# Antibody Fv mutations against a bacterial translation elongation factor-like protein

Target, a bacterial translation elongation factor-like protein (possibly one domain of it): MAEELIGKVVHYFNKIGVVVVKVEKGSLAVGDKIKFRHGEHEFEQAVESLQIEKEAVDSIKKGKEAGLKVNEAVKEGWEVYKIA

Starting Fv, with heavy chain (HC) and light chain (LC) each numbered sequentially: VH: EVQLQQSGPELVQPGASVKISCKTSGYTFTNFAMHWVKQSHGKSLEWIGGIYDGYNEISYKQSFKDKATLTVDKSSSTAYMELNSLTSEDSAVYYCATYRFDYWGQGTLVTVSA VL: DILLTQSPAILSVSPGERVSFSCRASQSGGLVVHWFQQRINGSPRLLIEYTSKRPSGIPSRFSGSGSGTDFTLTINSVESEDIADYYCQQMYNDVYTFGSGTKLEIK

Here is the predicted structure of the unmutated complex.
Amino acid sequence: MAEELIGKVVHYFNKIGVVVVKVEKGSLAVGDKIKFRHGEHEFEQAVESLQIEKEAVDSIKKGKEAGLKVNEAVKEGWEVYKIA
Amino acid sequence: EVQLQQSGPELVQPGASVKISCKTSGYTFTNFAMHWVKQSHGKSLEWIGGIYDGYNEISYKQSFKDKATLTVDKSSSTAYMELNSLTSEDSAVYYCATYRFDYWGQGTLVTVSA
Amino acid sequence: DILLTQSPAILSVSPGERVSFSCRASQSGGLVVHWFQQRINGSPRLLIEYTSKRPSGIPSRFSGSGSGTDFTLTINSVESEDIADYYCQQMYNDVYTFGSGTKLEIK
Repeated sequence: MAEELIGKVVHYFNKIGVVVVKVEKGSLAVGDKIKFRHGEHEFEQAVESLQIEKEAVDSIKKGKEAGLKVNEAVKEGWEVYKIA
Repeated sequence: EVQLQQSGPELVQPGASVKISCKTSGYTFTNFAMHWVKQSHGKSLEWIGGIYDGYNEISYKQSFKDKATLTVDKSSSTAYMELNSLTSEDSAVYYCATYRFDYWGQGTLVTVSA
Repeated sequence: DILLTQSPAILSVSPGERVSFSCRASQSGGLVVHWFQQRINGSPRLLIEYTSKRPSGIPSRFSGSGSGTDFTLTINSVESEDIADYYCQQMYNDVYTFGSGTKLEIK
């Protein structure tokens, strides 16, 4: 199955349910299906929006960070995968 | 080159307030974020709080929630921390640091006279 | 809140020795720690991020490891310029916590 490790969680704002993801490989775009994983714990969701500096963006590439809403709580260091 | 330039040392009386500035240059914040850290003489580092202007969020360590107020001025690339109702326990060096703690200011010594 | 306890409080070693710094969290909270070096009269300097990643410009003699509640910073061959205080740090629930610190001395 095509799971590609694309980056990691670098911050989580628990009050607003927003994660900041840094892309370390490939890209991350609105409409992608992604998986958050740490050990045996994981969940999947769609990327419904991406935010940089209060502005919506369509995508980010390697070396960039963006905020996105998450369905479940995560922690700094969780891995982020893109799913085919 | 990234630089964080803090305002100079402060000698203040008990009960006063002080506002410390941290001017950034050569650094573009995705979120325009800044952390503040206290270090009393001979003691460990203590995180005070962080302001994450790009997300309209401010987080404080609970013990500093009524002591410190964090603000930013994006037009001047300057972050501020105001400390109120100063006591001798507030005497310390105060640092600003970037979002990922990879750059730090030079520190601002605050001395509250007894 | 997470308490990060570093042990020992003081490490005294000879140049060229391998030294390890311990950082223990009071409970499982965050997944990673970051390590900082602070030389006398200096500002803290990021040394290791995300437990084991060495930022650009940090000498290869520094490494980090650990998981759960136990984390370690290692200097594989101590140099005189490594005299400093060392702090671990962890973020959990929007709060950053620094460890109690370990002072490195060179005999």

All structures and binding outcomes below were computed, and none was measured.

Step 1. LC D94E lengthened an aspartate in CDR-L3 that lay against the target's Phe13 and Asn14 and hydrogen-bonded to the Asn14 backbone. Predicted binding was preserved, and the starting design remained the parent. Glutamate kept the Phe13 contact and the backbone bond but no longer rested on Asn14, which gained a hydrogen bond from LC Asn93. The two acids appeared interchangeable here.

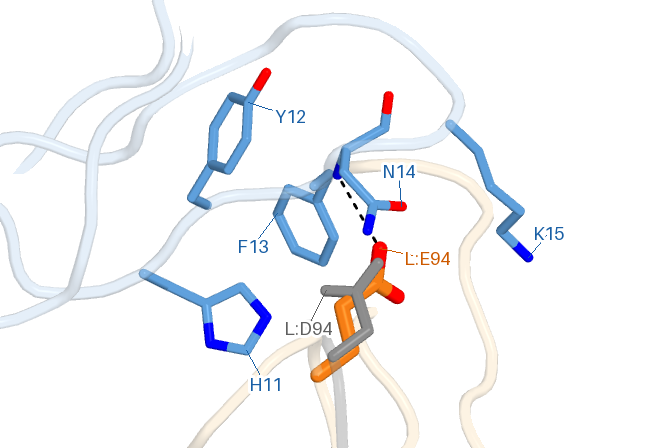
LC D94E beside target Phe13, Asn14 and Lys15, with the old side chain gray, the new one orange and target residues blue. These views use one predicted model apiece and draw its polar contacts as dashes; the text counts only contacts that most of the models share.

Step 2. HC R100L was paired with LC V32R. HC Arg100, in CDR-H3, touched target Val10 and formed a salt bridge with Glu65, close to the like-charged Lys22. LC Val32, in CDR-L1, touched target Glu76. Predicted engagement waned sharply, and the pair was dropped. The variant could not be placed reliably on the target. The lost salt bridge or crowding by the new arginine could have contributed, but the two were not separated.

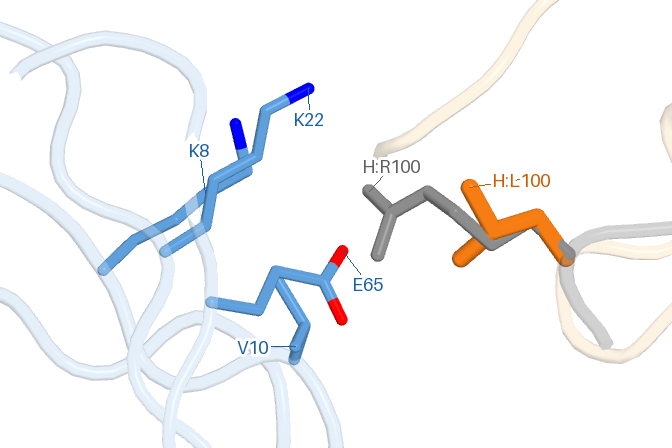
HC R100L, laid onto the parent's pose, near target Val10, Lys22 and Glu65.

Step 3. HC T30G removed a CDR-H1 side chain that rested on Glu53 in a target loop. The modelled binding was about as strong as in the parent, which was kept. Glycine only grazed Glu53, and LC Tyr92 lost its contact with target Lys75. The threonine side chain evidently contributed little.

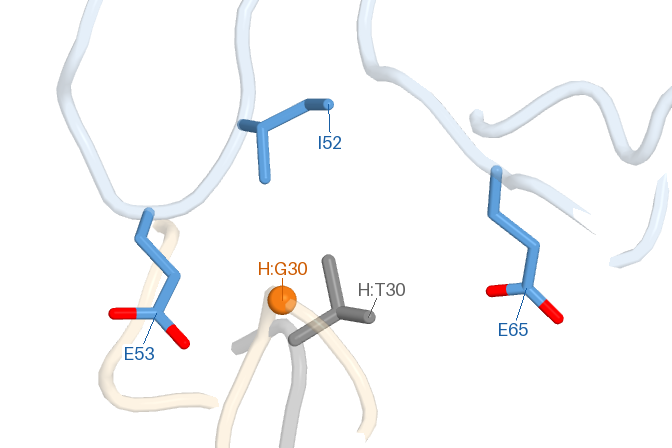
HC T30G near target Ile52 and Glu53.

Step 4. HC E57H and LC D94F each replaced an acid with a ring. HC Glu57, in CDR-H2, lay against target Phe13 and Ile16 and paired with Lys15, while LC Asp94 bonded to the target's Asn14 backbone. The predicted grip loosened greatly, and neither mutation was kept. No dependable complex emerged. Both changes removed polar contacts to the same short helical turn, which may have been too much at once.

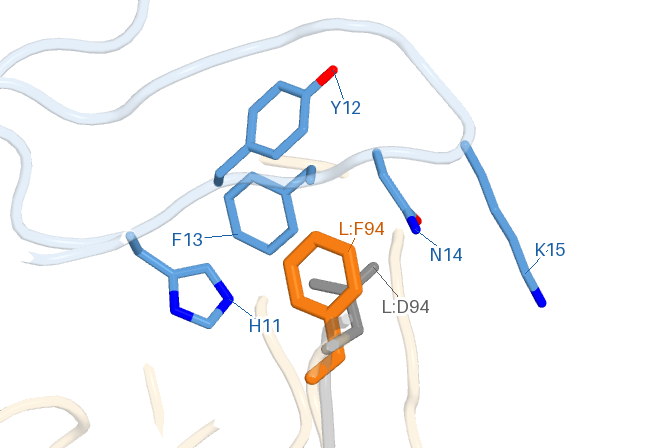
LC D94F beside target Phe13, Asn14 and Lys15.

Step 5. HC D53P was combined with LC G29Q. HC Asp53, in CDR-H2, held target Lys54 through a salt bridge and a backbone hydrogen bond. LC Gly29, in CDR-L1, made a backbone hydrogen bond with target Lys75. Predicted binding was severely diminished, and the parent stayed. The variant's position on the target was uncertain. Adding proline and removing glycine both restrict the backbone, so either loop might have changed shape.

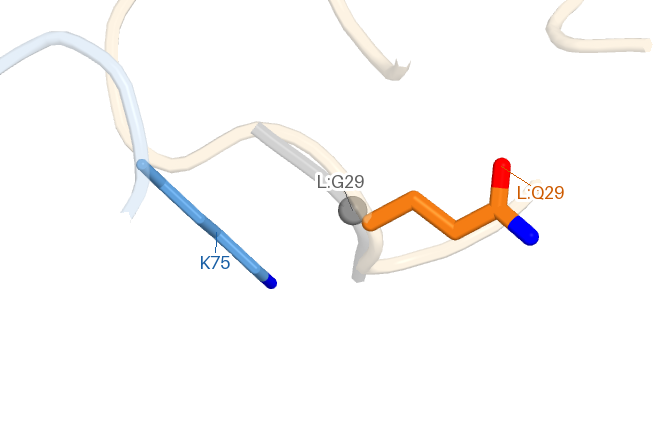
LC G29Q near target Lys75.

Step 6. HC Y52E put an acid in place of a CDR-H2 tyrosine that lay against His11 and Phe13 on a target strand. Computed engagement fell steeply, and the mutation was discarded. No trustworthy binding arrangement was found. As the only change, it pointed directly to the value of this tyrosine. Glutamate probably could not cover the two target rings, and burying its charge there would have been costly.

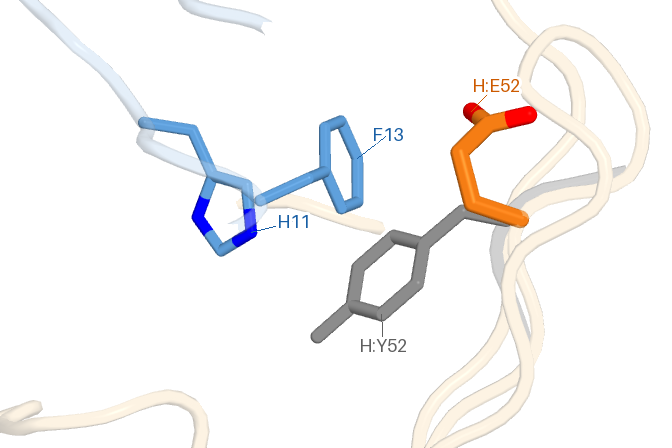
HC Y52E beside target His11 and Phe13.

Step 7. LC K53E reversed the charge of a CDR-L2 lysine that sat close to the target's Lys8. Predicted binding was stronger than in the parent, and this variant became the new parent. LC Glu53 formed a salt bridge with Lys8, although it also came near the target's Glu24. Turning a repulsion into an attraction apparently outweighed the new acidic neighbour.

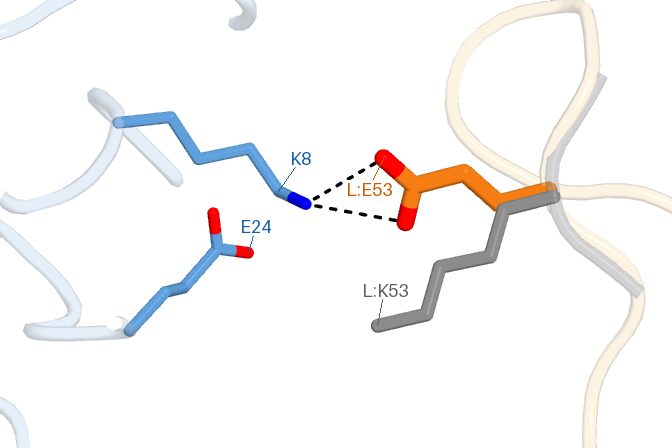
LC K53E with target Lys8 and Glu24.

Step 8. HC F29S shrank a CDR-H1 residue that only brushed target Glu53. The modelled grip stayed much as it was, and the mutation was not adopted. Serine made no lasting target contact. HC Asn31 lost its hydrogen bond to the target's Glu53 backbone, and LC Met91 lost contact with target Glu76. The phenylalanine seemed peripheral to the interface, though this said little about its role in folding.

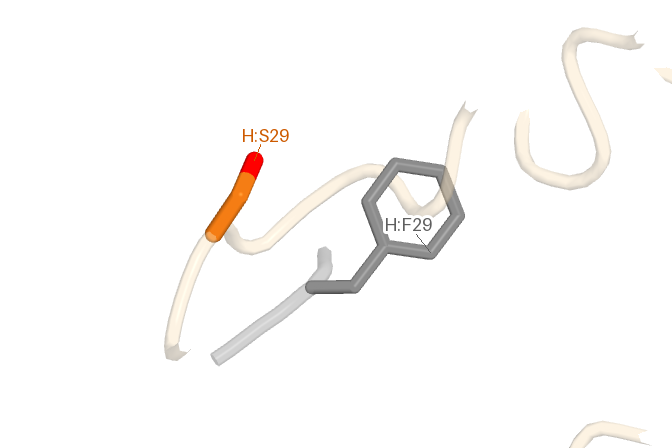
HC F29S, with no target residue close enough to be drawn.

Step 9. HC T30R came with LC Y50V. In this parent, HC Thr30 lightly touched target Ile52 and Glu53, while LC Tyr50, in CDR-L2, lay against target Lys8 and Glu76. Predicted binding was greatly diminished, and both were set aside. Arginine reached Glu53, but valine lost the tyrosine's contacts and only skimmed target Gly77. HC Ile58 lost a backbone hydrogen bond to target Lys15, and HC Lys74 approached the like-charged target Lys54. Losing the tyrosine ring was a plausible cause, though it was not isolated.

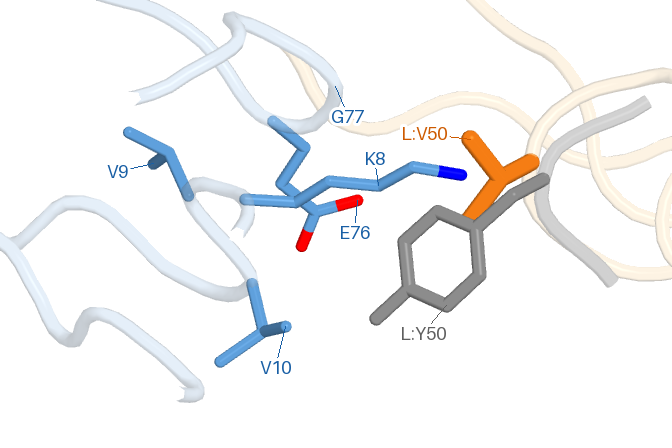
LC Y50V near target Lys8, Glu76 and Gly77.

Step 10. HC D53Q, HC R100K and LC V32Y were made together. HC Asp53 was by then only loosely in touch with target Lys54, HC Arg100 met target Val10 and Glu65, and LC Val32 touched target Glu76. Predicted engagement waned markedly, and the parent was retained. Glutamine stayed marginal. Lysine lost both of the arginine's contacts while placing a positive charge near target Lys22. Tyrosine spread across target His38, Glu76 and Gly77, so added contact did not ensure a better design. As in step 2, bulk at LC 32 was one suspect among several.

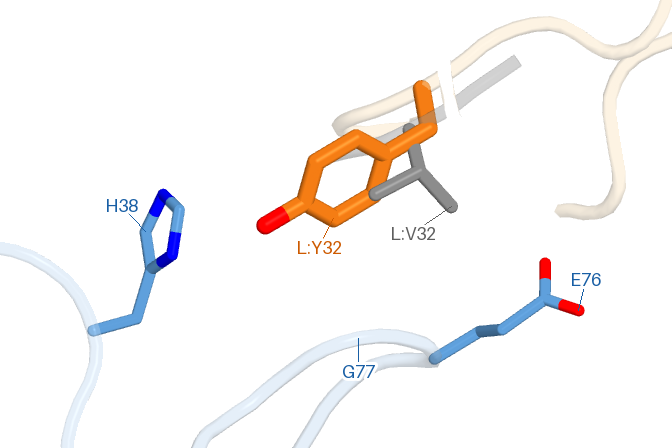
LC V32Y beside target His38, Glu76 and Gly77.

Step 11. HC T30F, HC G54E and LC Y50H were combined. HC Thr30 and HC Gly54, the latter in CDR-H2, only grazed the target's Ile52 to Lys54 stretch, while LC Tyr50 covered target Lys8 and Glu76. Modelled binding was weaker than in the parent, which stayed. Phenylalanine settled against Ile52 and Glu53, and glutamate bonded to the Lys54 backbone. Histidine touched target Val10 but gave up Lys8 and Glu76, and the hydrogen bonds from HC Asn31 and HC Ile58 were lost. The new contacts apparently did not compensate, again suggesting that LC Tyr50 mattered.

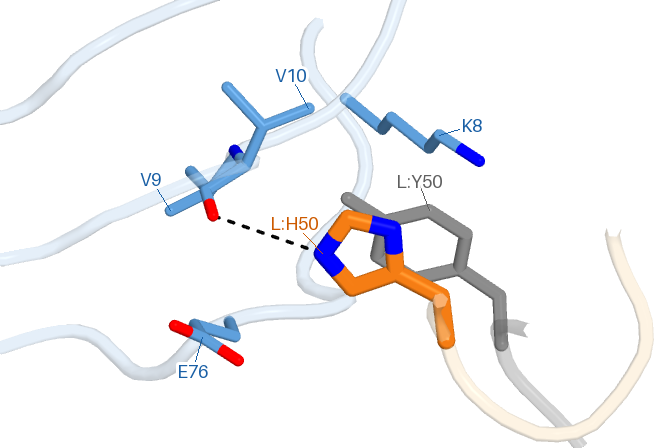
LC Y50H near target Lys8, Val10 and Glu76.

Step 12. HC E57K was paired with HC Y99W. HC Glu57 rested on target Phe13 and Ile16, and HC Tyr99, in CDR-H3, on target His11. The predicted grip loosened, and the pair was dropped. Tryptophan reached target His11, Phe13 and Val20 and hydrogen-bonded to Glu65, whereas lysine retained only Phe13. LC Asp94 traded its hold on target Asn14 for a bond to His11. The lysine may have been unwelcome near target Lys15, or the larger ring may have shifted the fit.

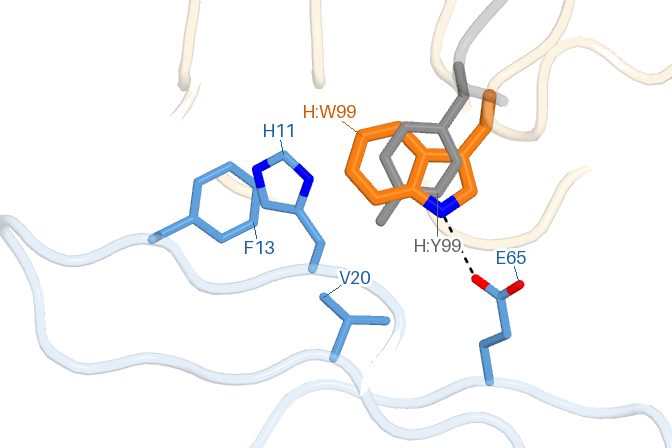
HC Y99W among target His11, Phe13, Val20 and Glu65.

Step 13. HC E57F, LC V32A and LC M91L came together. HC Glu57 touched target Phe13 and Ile16, LC Val32 touched target Glu76, and LC Met91, in CDR-L3, met target His11 and Glu76. Predicted binding was enhanced, and all three were carried forward. Phenylalanine lay against Phe13, Lys15 and Ile16, leucine kept the methionine's contacts, and alanine only brushed Glu76 and Gly77. New hydrogen bonds joined HC Tyr99 to target Glu65 and LC Tyr50 to the target's Val10 backbone. A nonpolar ring on this largely hydrophobic patch and less bulk near Glu76 may both have helped, but neither was tested alone.

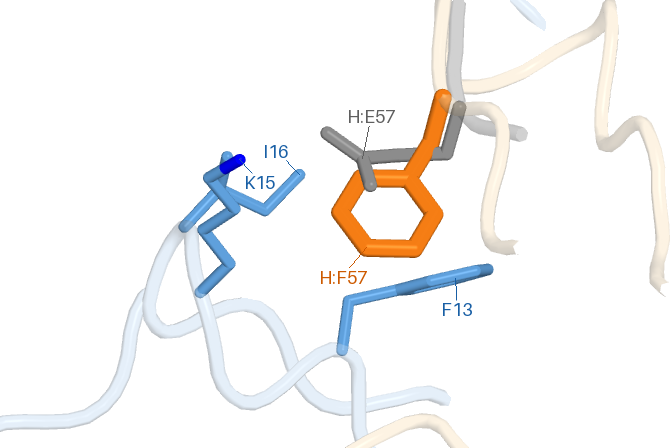
HC E57F beside target Phe13, Lys15 and Ile16.

Step 14. HC R100N was combined with LC L31A. HC Arg100 touched target Val10 and paired with Glu65, still close to Lys22. LC Leu31, in CDR-L1, rested on target Lys75. Predicted engagement intensified, and this variant became the parent. Asparagine made no persistent target contact, and HC Asp53 lost a salt bridge to target Lys54. Alanine still touched Lys75, while new backbone hydrogen bonds linked LC Gly30 to target Trp78 and LC Ala32 to target Glu76. LC Tyr96 also came to rest against Glu76. Closer seating of CDR-L1 or relief of the Lys22 repulsion could have explained the gain. The arginine's salt bridge was dispensable in this setting, so its loss was an unconvincing explanation by itself for steps 2 and 10.

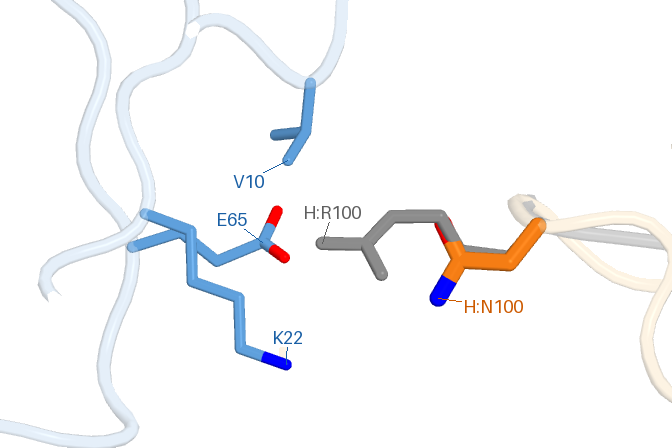
HC R100N near target Val10, Lys22 and Glu65.

Step 15. HC N56I replaced a CDR-H2 asparagine that lay against target Lys54 and hydrogen-bonded to it. Predicted binding was far weaker than in the parent, and the mutation was rejected. The complex could not be modelled with confidence. An isoleucine side chain cannot accept a hydrogen bond from lysine, and its branching may also have strained the loop.

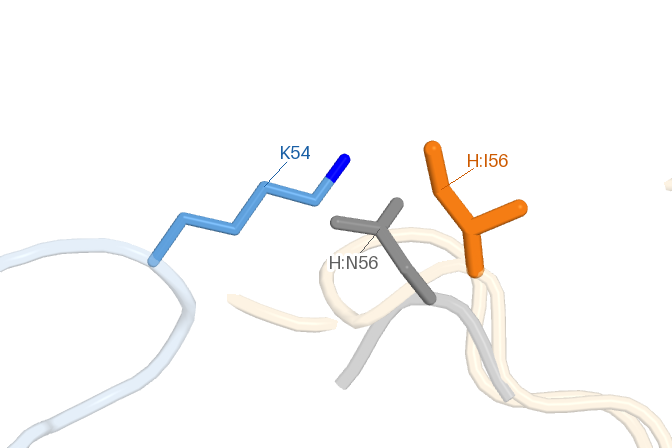
HC N56I, laid onto the parent's pose, near target Lys54.

Step 16. LC G30L added a side chain to the CDR-L1 glycine whose backbone bonded to target Trp78. The predicted grip was essentially unchanged, and the parent was kept. Leucine preserved that bond and touched target His38, His41 and Trp78, while HC Tyr99 lost its bond to target Glu65. There was room for leucine, but the extra contact brought no evident benefit.

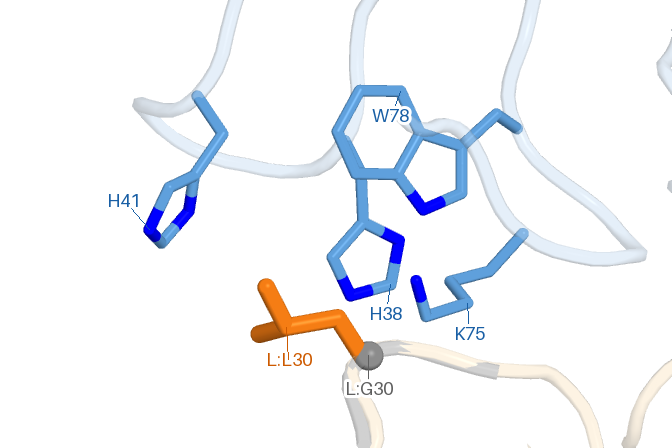
LC G30L beside target His38, His41 and Trp78.

The best design was that of step 14, carrying HC E57F and R100N with LC L31A, V32A, K53E and M91L. Its interface was confidently modelled, and its predicted binding was far better than that of the starting design.

Final Fv: VH: EVQLQQSGPELVQPGASVKISCKTSGYTFTNFAMHWVKQSHGKSLEWIGGIYDGYNFISYKQSFKDKATLTVDKSSSTAYMELNSLTSEDSAVYYCATYNFDYWGQGTLVTVSA VL: DILLTQSPAILSVSPGERVSFSCRASQSGGAAVHWFQQRINGSPRLLIEYTSERPSGIPSRFSGSGSGTDFTLTINSVESEDIADYYCQQLYNDVYTFGSGTKLEIK

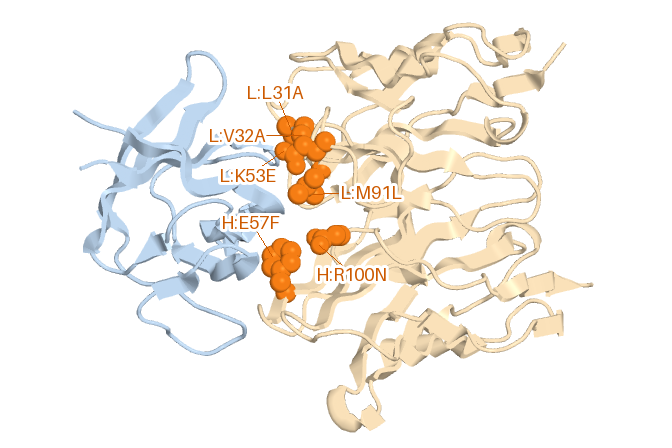
The final complex, with the target pale blue, the binder pale orange and side chains that differ from the start as orange spheres.

The predictions favored aromatic cover for the target surface around His11 and Phe13. HC Tyr52 had the most direct support, and it was joined by HC Tyr55, Phe57 and Tyr99. Single mutations also supported an acid at LC 53 opposite target Lys8 and a hydrogen-bonding asparagine at HC 56 opposite target Lys54.

Along target Lys75 to Trp78, the predictions favored small side chains at LC 31 and 32, with the CDR-L1 backbone making hydrogen bonds. LC His34, Tyr50, Leu91 and Tyr96 surrounded target Glu76. An acid at LC 94 suited the turn at target Asn14, and a neutral asparagine served at HC 100. The preferences at HC 57 and 100 and LC 31, 32 and 91 came from combined mutations and were less certain.

The predictions argued most clearly against an acid at HC 52, isoleucine at HC 56 and a positive charge facing target Lys8. More tentatively, they disfavored bulk at LC 32, lysine at HC 57 and replacement of LC Tyr50. Trimming HC 29 or 30, or enlarging LC 30, made little predicted difference.